Engineer: The target is a class F sortase from Cohnella, with this sequence: MNNRTFDSTDAADIDIIHQPLAVRAPKKTTDPKGIVPARIYIPAIDLHADVHTVSVTENGQMDVPKDDKTVGYLLNGVYPGAIGNAVMDGHYDNYKGAAVFFDLKRLRQGDRVIVKNKNGATIEFAVESVRSYRTADAPIAAIFGKTDEARLNLITCSGKYSRSKQEHQERLVVYAKRLA

The starting minibinder has 68 residues: NYISFMDAVENPEIRQQLVDLYKRGASNEEIMEFLKSKRVVIPSFLKPAMIKYLLRVLKKEVEKQEKQ

Modelled complex:
């Protein structure tokens, strides 16, 4: 005969299994080292993208991903969620249309930026500001410098060239801060 | 073993070497070759801004040293 005590234990386990899929759902983490980013989601603009670490070329330079739908994470020693400025980049557009970071310009203070690693661990940021600069005027200290906050900065990389009358290309930077 | 741009700028030995290059009138190209020799990472899409920032930092550092 079947042992009812054993079945009762199995029934409780079965109930847990039939709950919404979030038995081990990703939760916000307080990990001070941050996460290795694999995906980014920005609900306000419906942006979903893979994140690839952009490595240093043999010439010592970091590049934007060649794929115009992929976000690059600049490996500068600060992971998203850690104290410091983590930086991601992506194309704005090309001759054939909008790229992954085209709609960053629509972000406003308070909009969420959600970063996940490959295991589903999640860190959320809130946009503080969105600023545009001529390329040579981008504020390097603000984007890459030291800070005592856990920050994420998203930067567009312009495509080939300006379509306007020889005006300087711009860089758009979204400054975001980790939600407490 | 690469070093970030900001860490290089804040490194006292590298910073003084950059100051010395600046004082000798080194070109932007010579300064960039020095950074490459130290394995400093430069995001290519921000290179003009990084050069401009670096030159400003070096100018201020030279002015500070000349006042001492």
């Amino acid at each position: 005969m079947n042992n009812r005590t054993f079945d009762s234990t199995d029934a409780a386990d079965i109930d847990i299994i039939h709950q919404p899929l979030a038995v081990r759902a990703p939760k916000k983490t307080t990990d001070p080292k941050g996460i290795v980013p694999a995906r980014i989601y920005i609900p306000a603009i419906d942006l979903h993208a893979d994140v690839h670490t952009v490595s240093v070329t043999e010439n010592g330079q970091m590049d934007v991903p060649k794929d115009d739908k992929t976000v690059g994470y600049l490996l500068n020693g600060v992971y998203p969620g850690a104290i410091g400025n983590a930086v991601m980049d992506g194309h704005y557009d090309n001759y054939k249309g909008a790229a992954v970071f085209f709609d960053l310009k629509r972000l406003r203070q308070g909009d969420r930026v959600i970063v996940k690693n490959k295991n589903g661990a999640t860190i959320e940021f809130a946009v503080e500001s969105v600023r545009s600069y001529r390329t040579a005027d981008a504020p390097i200290a603000a984007i890459f410098g030291k800070t005592d906050e856990a920050r994420l900065n998203l930067i567009t990389c312009s495509g080939k060239y300006s379509r306007s009358k020889q005006e300087h290309q711009e860089r758009l930077v979204v400054y975001a801060k980790r939600l407490a | 073993n690469y070093i970030s741009f900001m860490d290089a700028v804040e490194n006292p030995e590298i910073r003084q070497q950059l100051v010395d290059l600046y004082k000798r009138g080194a070109s932007n190209e010579e300064i960039m070759e020095f950074l490459k020799s130290k394995r400093v990472v430069i995001p290519s899409f921000l290179k003009p801004a990084m050069i401009k920032y670096l030159l400003r930092v070096l100018k201020k550092e030279v002015e500070k040293q000349e006042k001492q």

Where does it sit?

Analyst: Every structure and outcome here is computed rather than measured. The binder covers the target's loop from V56 to V64, strand residues including L74, D89, I155 and R171, and a helical patch around I140 and F144. Each design is compared with the baseline, the best one so far.

Engineer: The backbone of binder loop residue I42 hydrogen-bonds to target G60 and M62. Does I42→T hurt or help?

Analyst: Neither, in the prediction, so the baseline stays. Threonine keeps those backbone bonds, which probably depend little on the side chain.

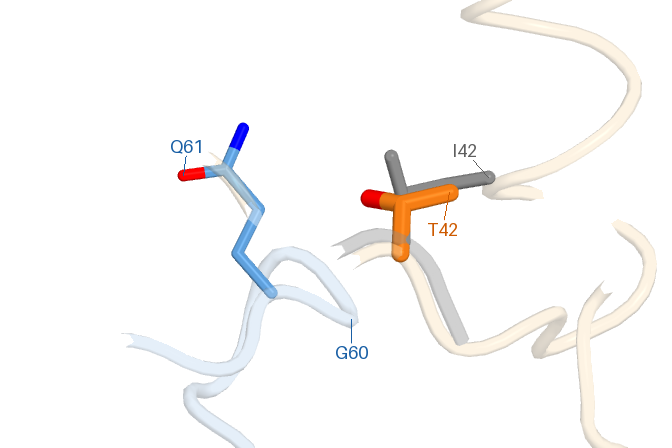
I42→T near target G60 and Q61, with the old side chain gray, the new one orange and target residues blue. The close-ups each come from a single predicted structure, whose polar contacts are dashed; the description keeps to bonds found in a majority of the models.

Engineer: Binder loop residue S4 only grazes target N76. Does S4→P damage binding?

Analyst: It doesn't; predicted binding improves, and P4 is carried forward. Proline rests against N76, and its ring may also steady the loop.

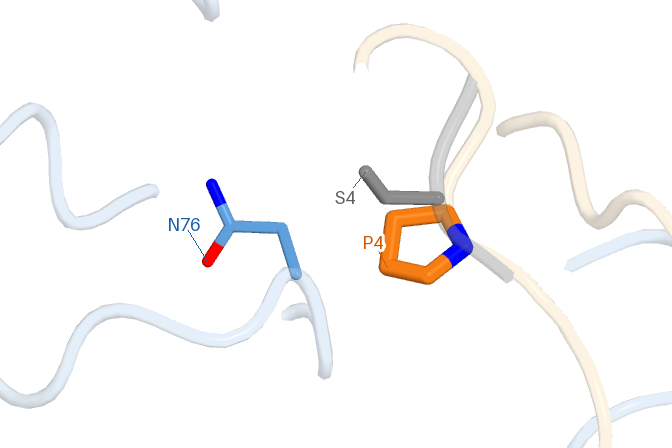
S4→P beside target N76.

Engineer: Binder P4 touches target N76, E10 in helix 1 forms a salt bridge with target K146, and Y53 in helix 4 contacts target I140 and A141. What's the likely effect of P4→S, E10→P and Y53→F?

Analyst: Likely a large loss in binding, so none is kept. The binder shifts, S4 and P10 have no lasting contacts, and F53 retains only I140. Proline may also disturb helix 1, but the swaps' effects can't be separated.

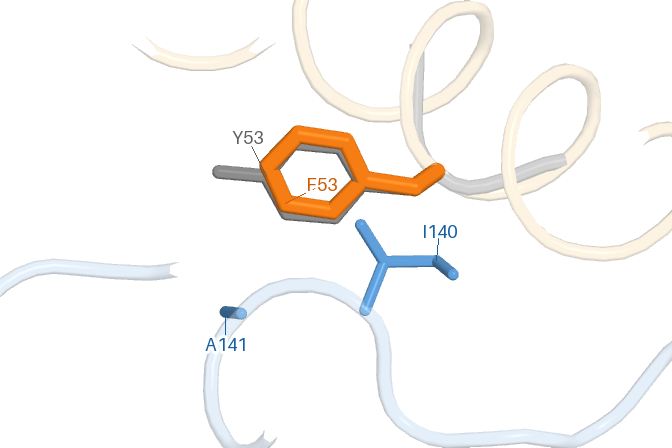
Y53→F with target I140 and A141.

Engineer: Binder loop residue F45 lies against target V64, L74, D89 and I155, its backbone bonded to R171. Does F45→Y hurt or help?

Analyst: Neither; modelled binding is about the same, and F45 stays. Tyrosine gains a hydrogen bond to D89 but loses the L74 contact and the bond to R171, perhaps an even trade.

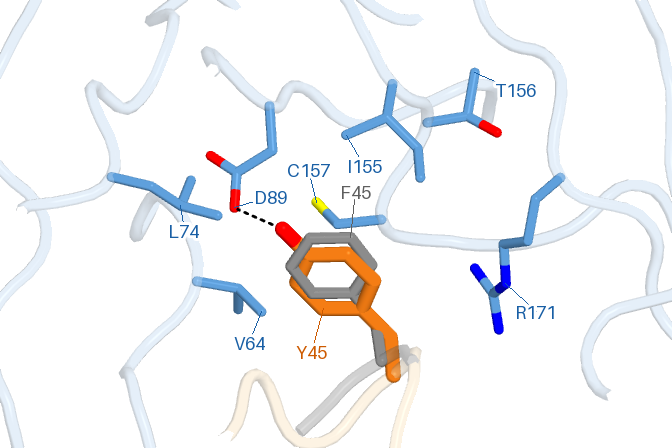
F45→Y among target V64, L74, D89, I155 and R171.

Engineer: In that binder loop, V41 touches target V56 and M62, while P43 touches target M62, L74 and F144. Assess whether V41→A, P43→F and F45→L together damage binding.

Analyst: They don't; computed binding improves, and this becomes the baseline. F43 reaches target L74, D89 and I155, previously covered by binder F45, as well as F144. L45 lies against target V64 and R171, and A41 keeps M62. Position 43 seems to take over the aromatic role, though no swap can be credited alone.

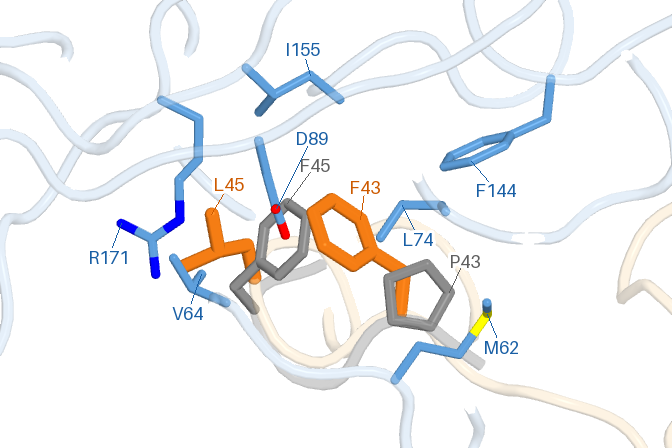
F45→L and P43→F with target V64, L74, D89, F144, I155 and R171.

Engineer: Binder I42 now has a backbone bond to target M62, and L45 touches target V64 and R171, bonding to the latter through its backbone. Do I42→T and L45→Q hurt or help?

Analyst: They help predicted binding, and both join the baseline. T42 adds hydrogen bonds to target G60. Q45 hydrogen-bonds to target D63, R171 and the S158 backbone, and touches C157. Its amide can both donate and accept hydrogen bonds, which plausibly suits these polar neighbours. I42→T alone was neutral, which points toward glutamine, but that was in a different loop sequence.

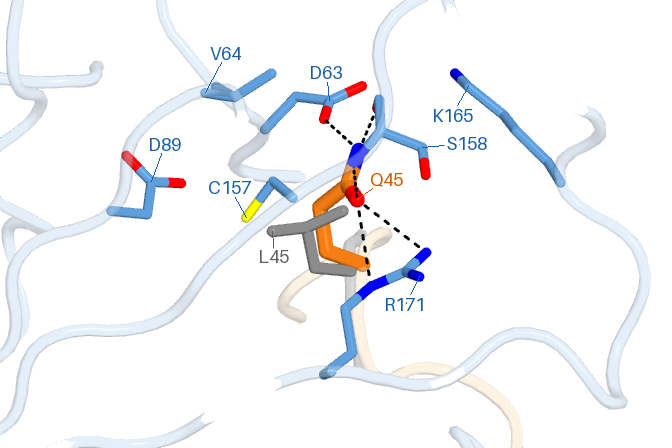
L45→Q with target D63, C157, S158 and R171.

Engineer: Binder E10 pairs with target K146, and M50 in helix 4 leans on target I140 and F144. What's the likely effect of E10→Q with M50→F?

Analyst: Likely a loss in binding, so the baseline holds. F50 touches the same residues, while Q10 hardly reaches K146. Removing the charge may be the cost, though the bulkier ring could contribute.

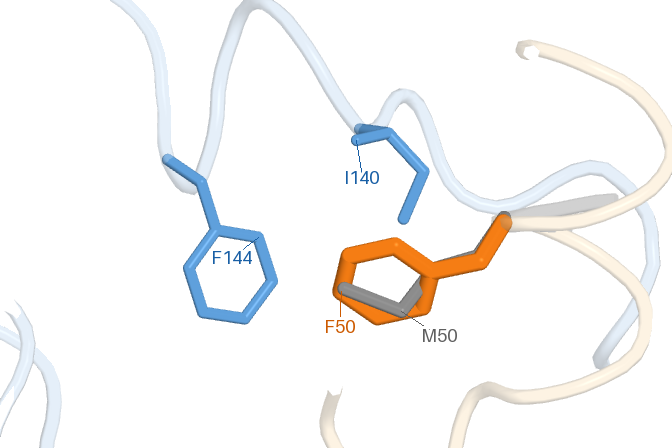
M50→F beside target I140 and F144.

Engineer: Binder F43 nestles among target M62, D63, L74, D89, F144 and I155, with binder M50 still on I140 and F144. Say whether F43→Y with M50→P hurts or helps.

Analyst: It hurts predicted binding badly and is dropped. No reliable bound arrangement emerges, so the new contacts are unknown. The hydroxyl might fit poorly in the pocket, or proline might distort helix 4.

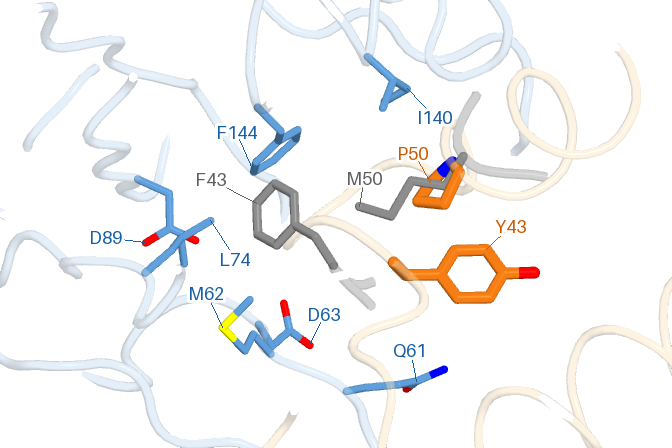
F43→Y and M50→P laid onto the baseline's pose, near target M62, L74, D89, I140 and F144.

Engineer: Binder M6 in helix 1 touches target F144 and G145, and Q45 bonds to target D63, S158 and R171. Do M6→Q and Q45→M damage binding?

Analyst: They do; expected binding suffers greatly, and neither is kept. The binder can't be placed with confidence. Methionine cannot replace glutamine's side-chain hydrogen bonds, and Q6 may suit F144 poorly, so either could be responsible.

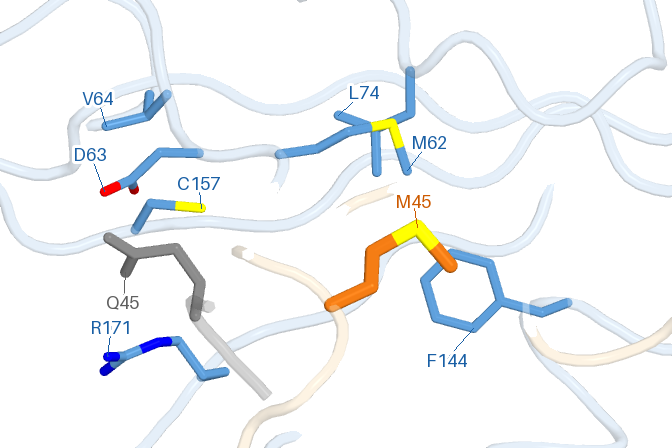
Q45→M laid onto the baseline's pose, near target D63, V64, C157 and R171.

Engineer: What's the likely effect of F43→P alone, restoring the starting residue where the binder's ring meets target L74, D89 and I155?

Analyst: Likely a large loss in binding, with no dependable placement, so F43 stays. Proline was tolerated while binder F45 covered that pocket. With glutamine at 45, the loop presumably has nothing left to fill it.

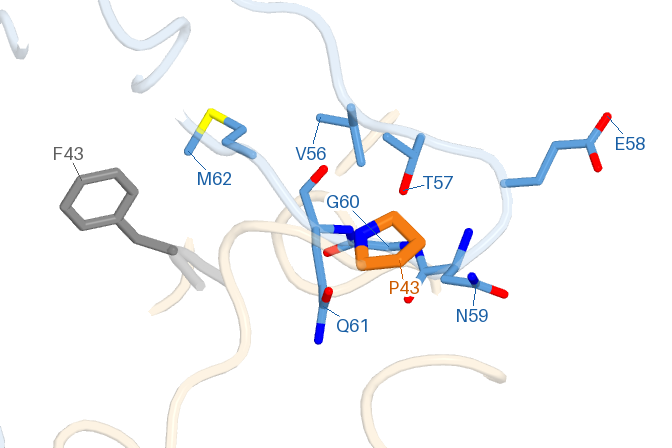
F43→P laid onto the baseline's pose, beside the target loop from V56 to M62.

Engineer: Does E10→I, at the binder's salt bridge to target K146, hurt or help?

Analyst: It hurts sharply in the prediction, and E10 remains. The binding position becomes uncertain. Isoleucine cannot pair with lysine's charge, and the designs carrying proline or glutamine here also fell behind, which suggests the negative charge matters.

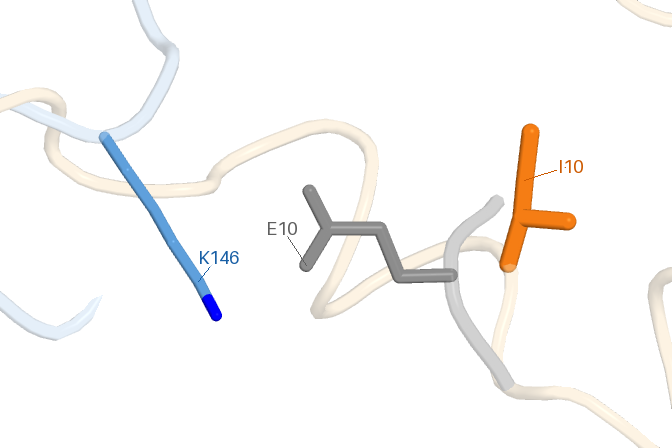
E10→I laid onto the baseline's pose, near target K146.

Engineer: Binder A49 in helix 4 sits against target A136, A138 and I140, with a backbone bond to T135. Does A49→L damage binding?

Analyst: It does; modelled binding suffers heavily, so alanine stays. Leucine touches A136, A138 and I140 but loses the T135 bond. Farther off, binder Y2 and K36 lose their hydrogen bonds to target T57 and N59. The extra bulk probably keeps the binder from seating closely.

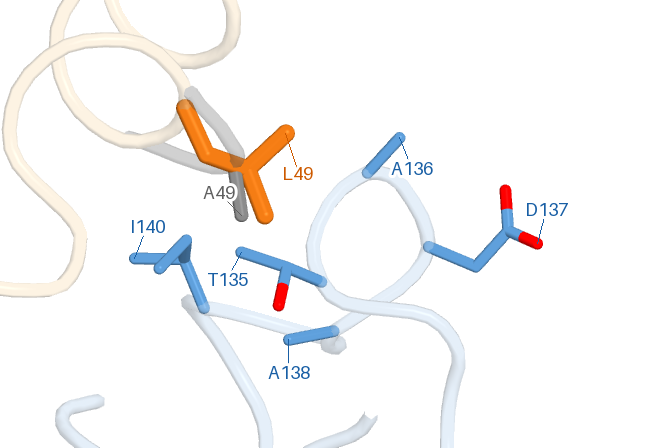
A49→L with target T135, A136, A138 and I140.

Engineer: Binder loop residue Y2 touches target V56 and G60 and bonds to T57. F43 fills its pocket, and loop residue L46 meets target A138, I140 and R171. What's the likely effect of Y2→N, F43→Y and L46→Q?

Analyst: Likely a large loss in binding, leaving the baseline unchanged. N2 keeps only V56, and Y43 touches just target I140 and F144. Q46 contacts target F144 and I155 and bonds to R171, while binder Q45 loses its side-chain bond to R171. The ring's departure from the pocket may matter, but no swap is isolated.

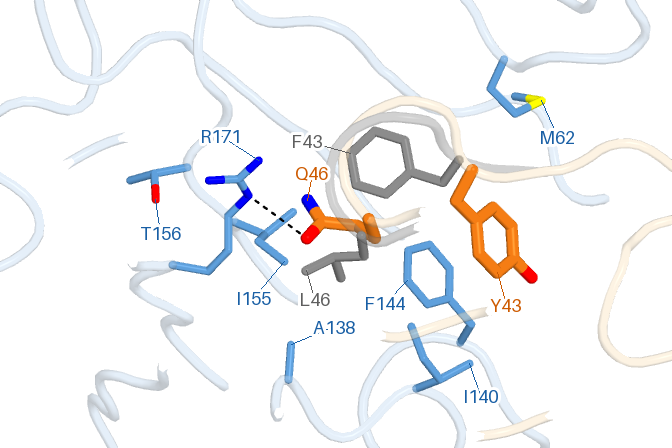
L46→Q and F43→Y with target I140, F144, I155 and R171.

Engineer: Back at binder A49, tucked against target A136, A138 and I140, does A49→Y hurt or help?

Analyst: It hurts computed binding severely and isn't kept. There is no trustworthy complex to read contacts from, but together with leucine it suggests little room here.

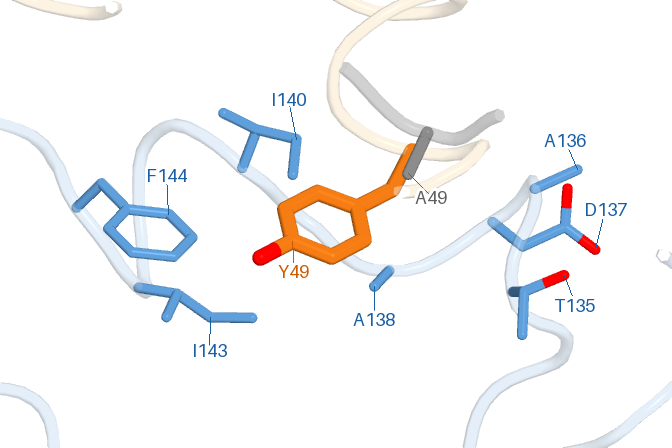
A49→Y laid onto the baseline's pose, near target T135, A136, A138 and I140.

Engineer: Binder Y53 covers target I140 and A141. Assess whether Y53→Q damages binding.

Analyst: It does; predicted binding suffers greatly, and Y53 stays. The binder finds no convincing position. Glutamine probably cannot replace the ring's broad contact with this nonpolar surface.

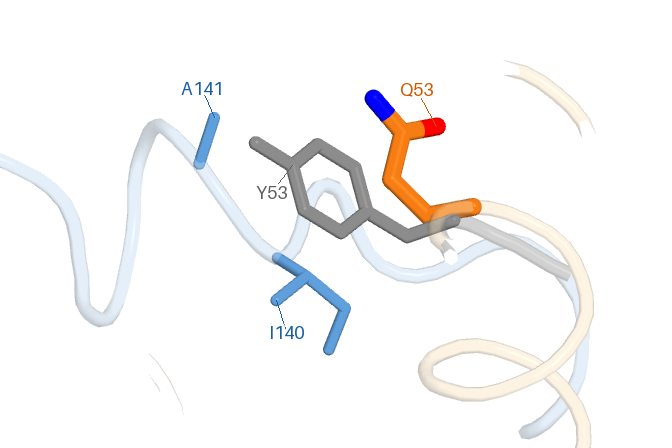
Y53→Q laid onto the baseline's pose, beside target I140 and A141.

Engineer: Which design is best overall?

Analyst: The one carrying S4→P, V41→A, I42→T, P43→F and F45→Q. It is predicted to bind far better than the start, with a confidently modelled interface: NYIPFMDAVENPEIRQQLVDLYKRGASNEEIMEFLKSKRVATFSQLKPAMIKYLLRVLKKEVEKQEKQ

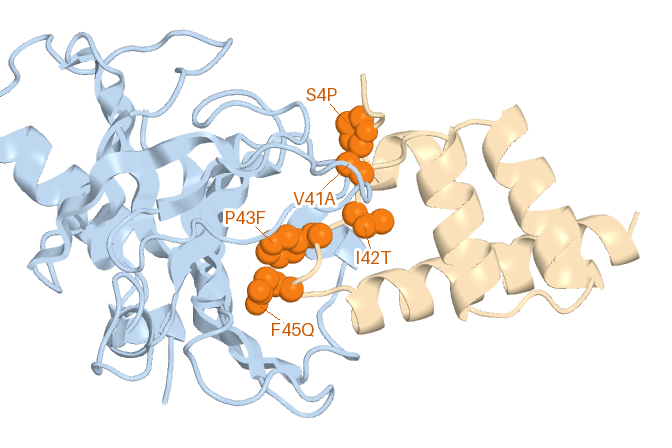
The whole final complex, with the target pale blue, the binder pale orange and side chains that differ from the start as orange spheres.

Engineer: What does this target want from a binder?

Analyst: The predictions favor a binder loop whose backbone at 42 and 44 hydrogen-bonds to the target's stretch from G60 to M62. Phenylalanine at 43 fills the pocket around target L74, F144 and I155, while glutamine at 45 bonds to target D63, S158 and R171, though both arrived alongside other swaps.

They also favor nonpolar cover for target I140 and F144, supplied by binder F5, M6, L46, M50 and the ring of Y53, with a small alanine at 49. Binder P4 adds contact with target N76, and E10 pairs with target K146. Binder K52 pairs with target D137, but its importance is untested.

The predictions argue against bulk at 49, removing the charge at 10, trading the ring at 53 for glutamine, and leaving both 43 and 45 without an aromatic side chain.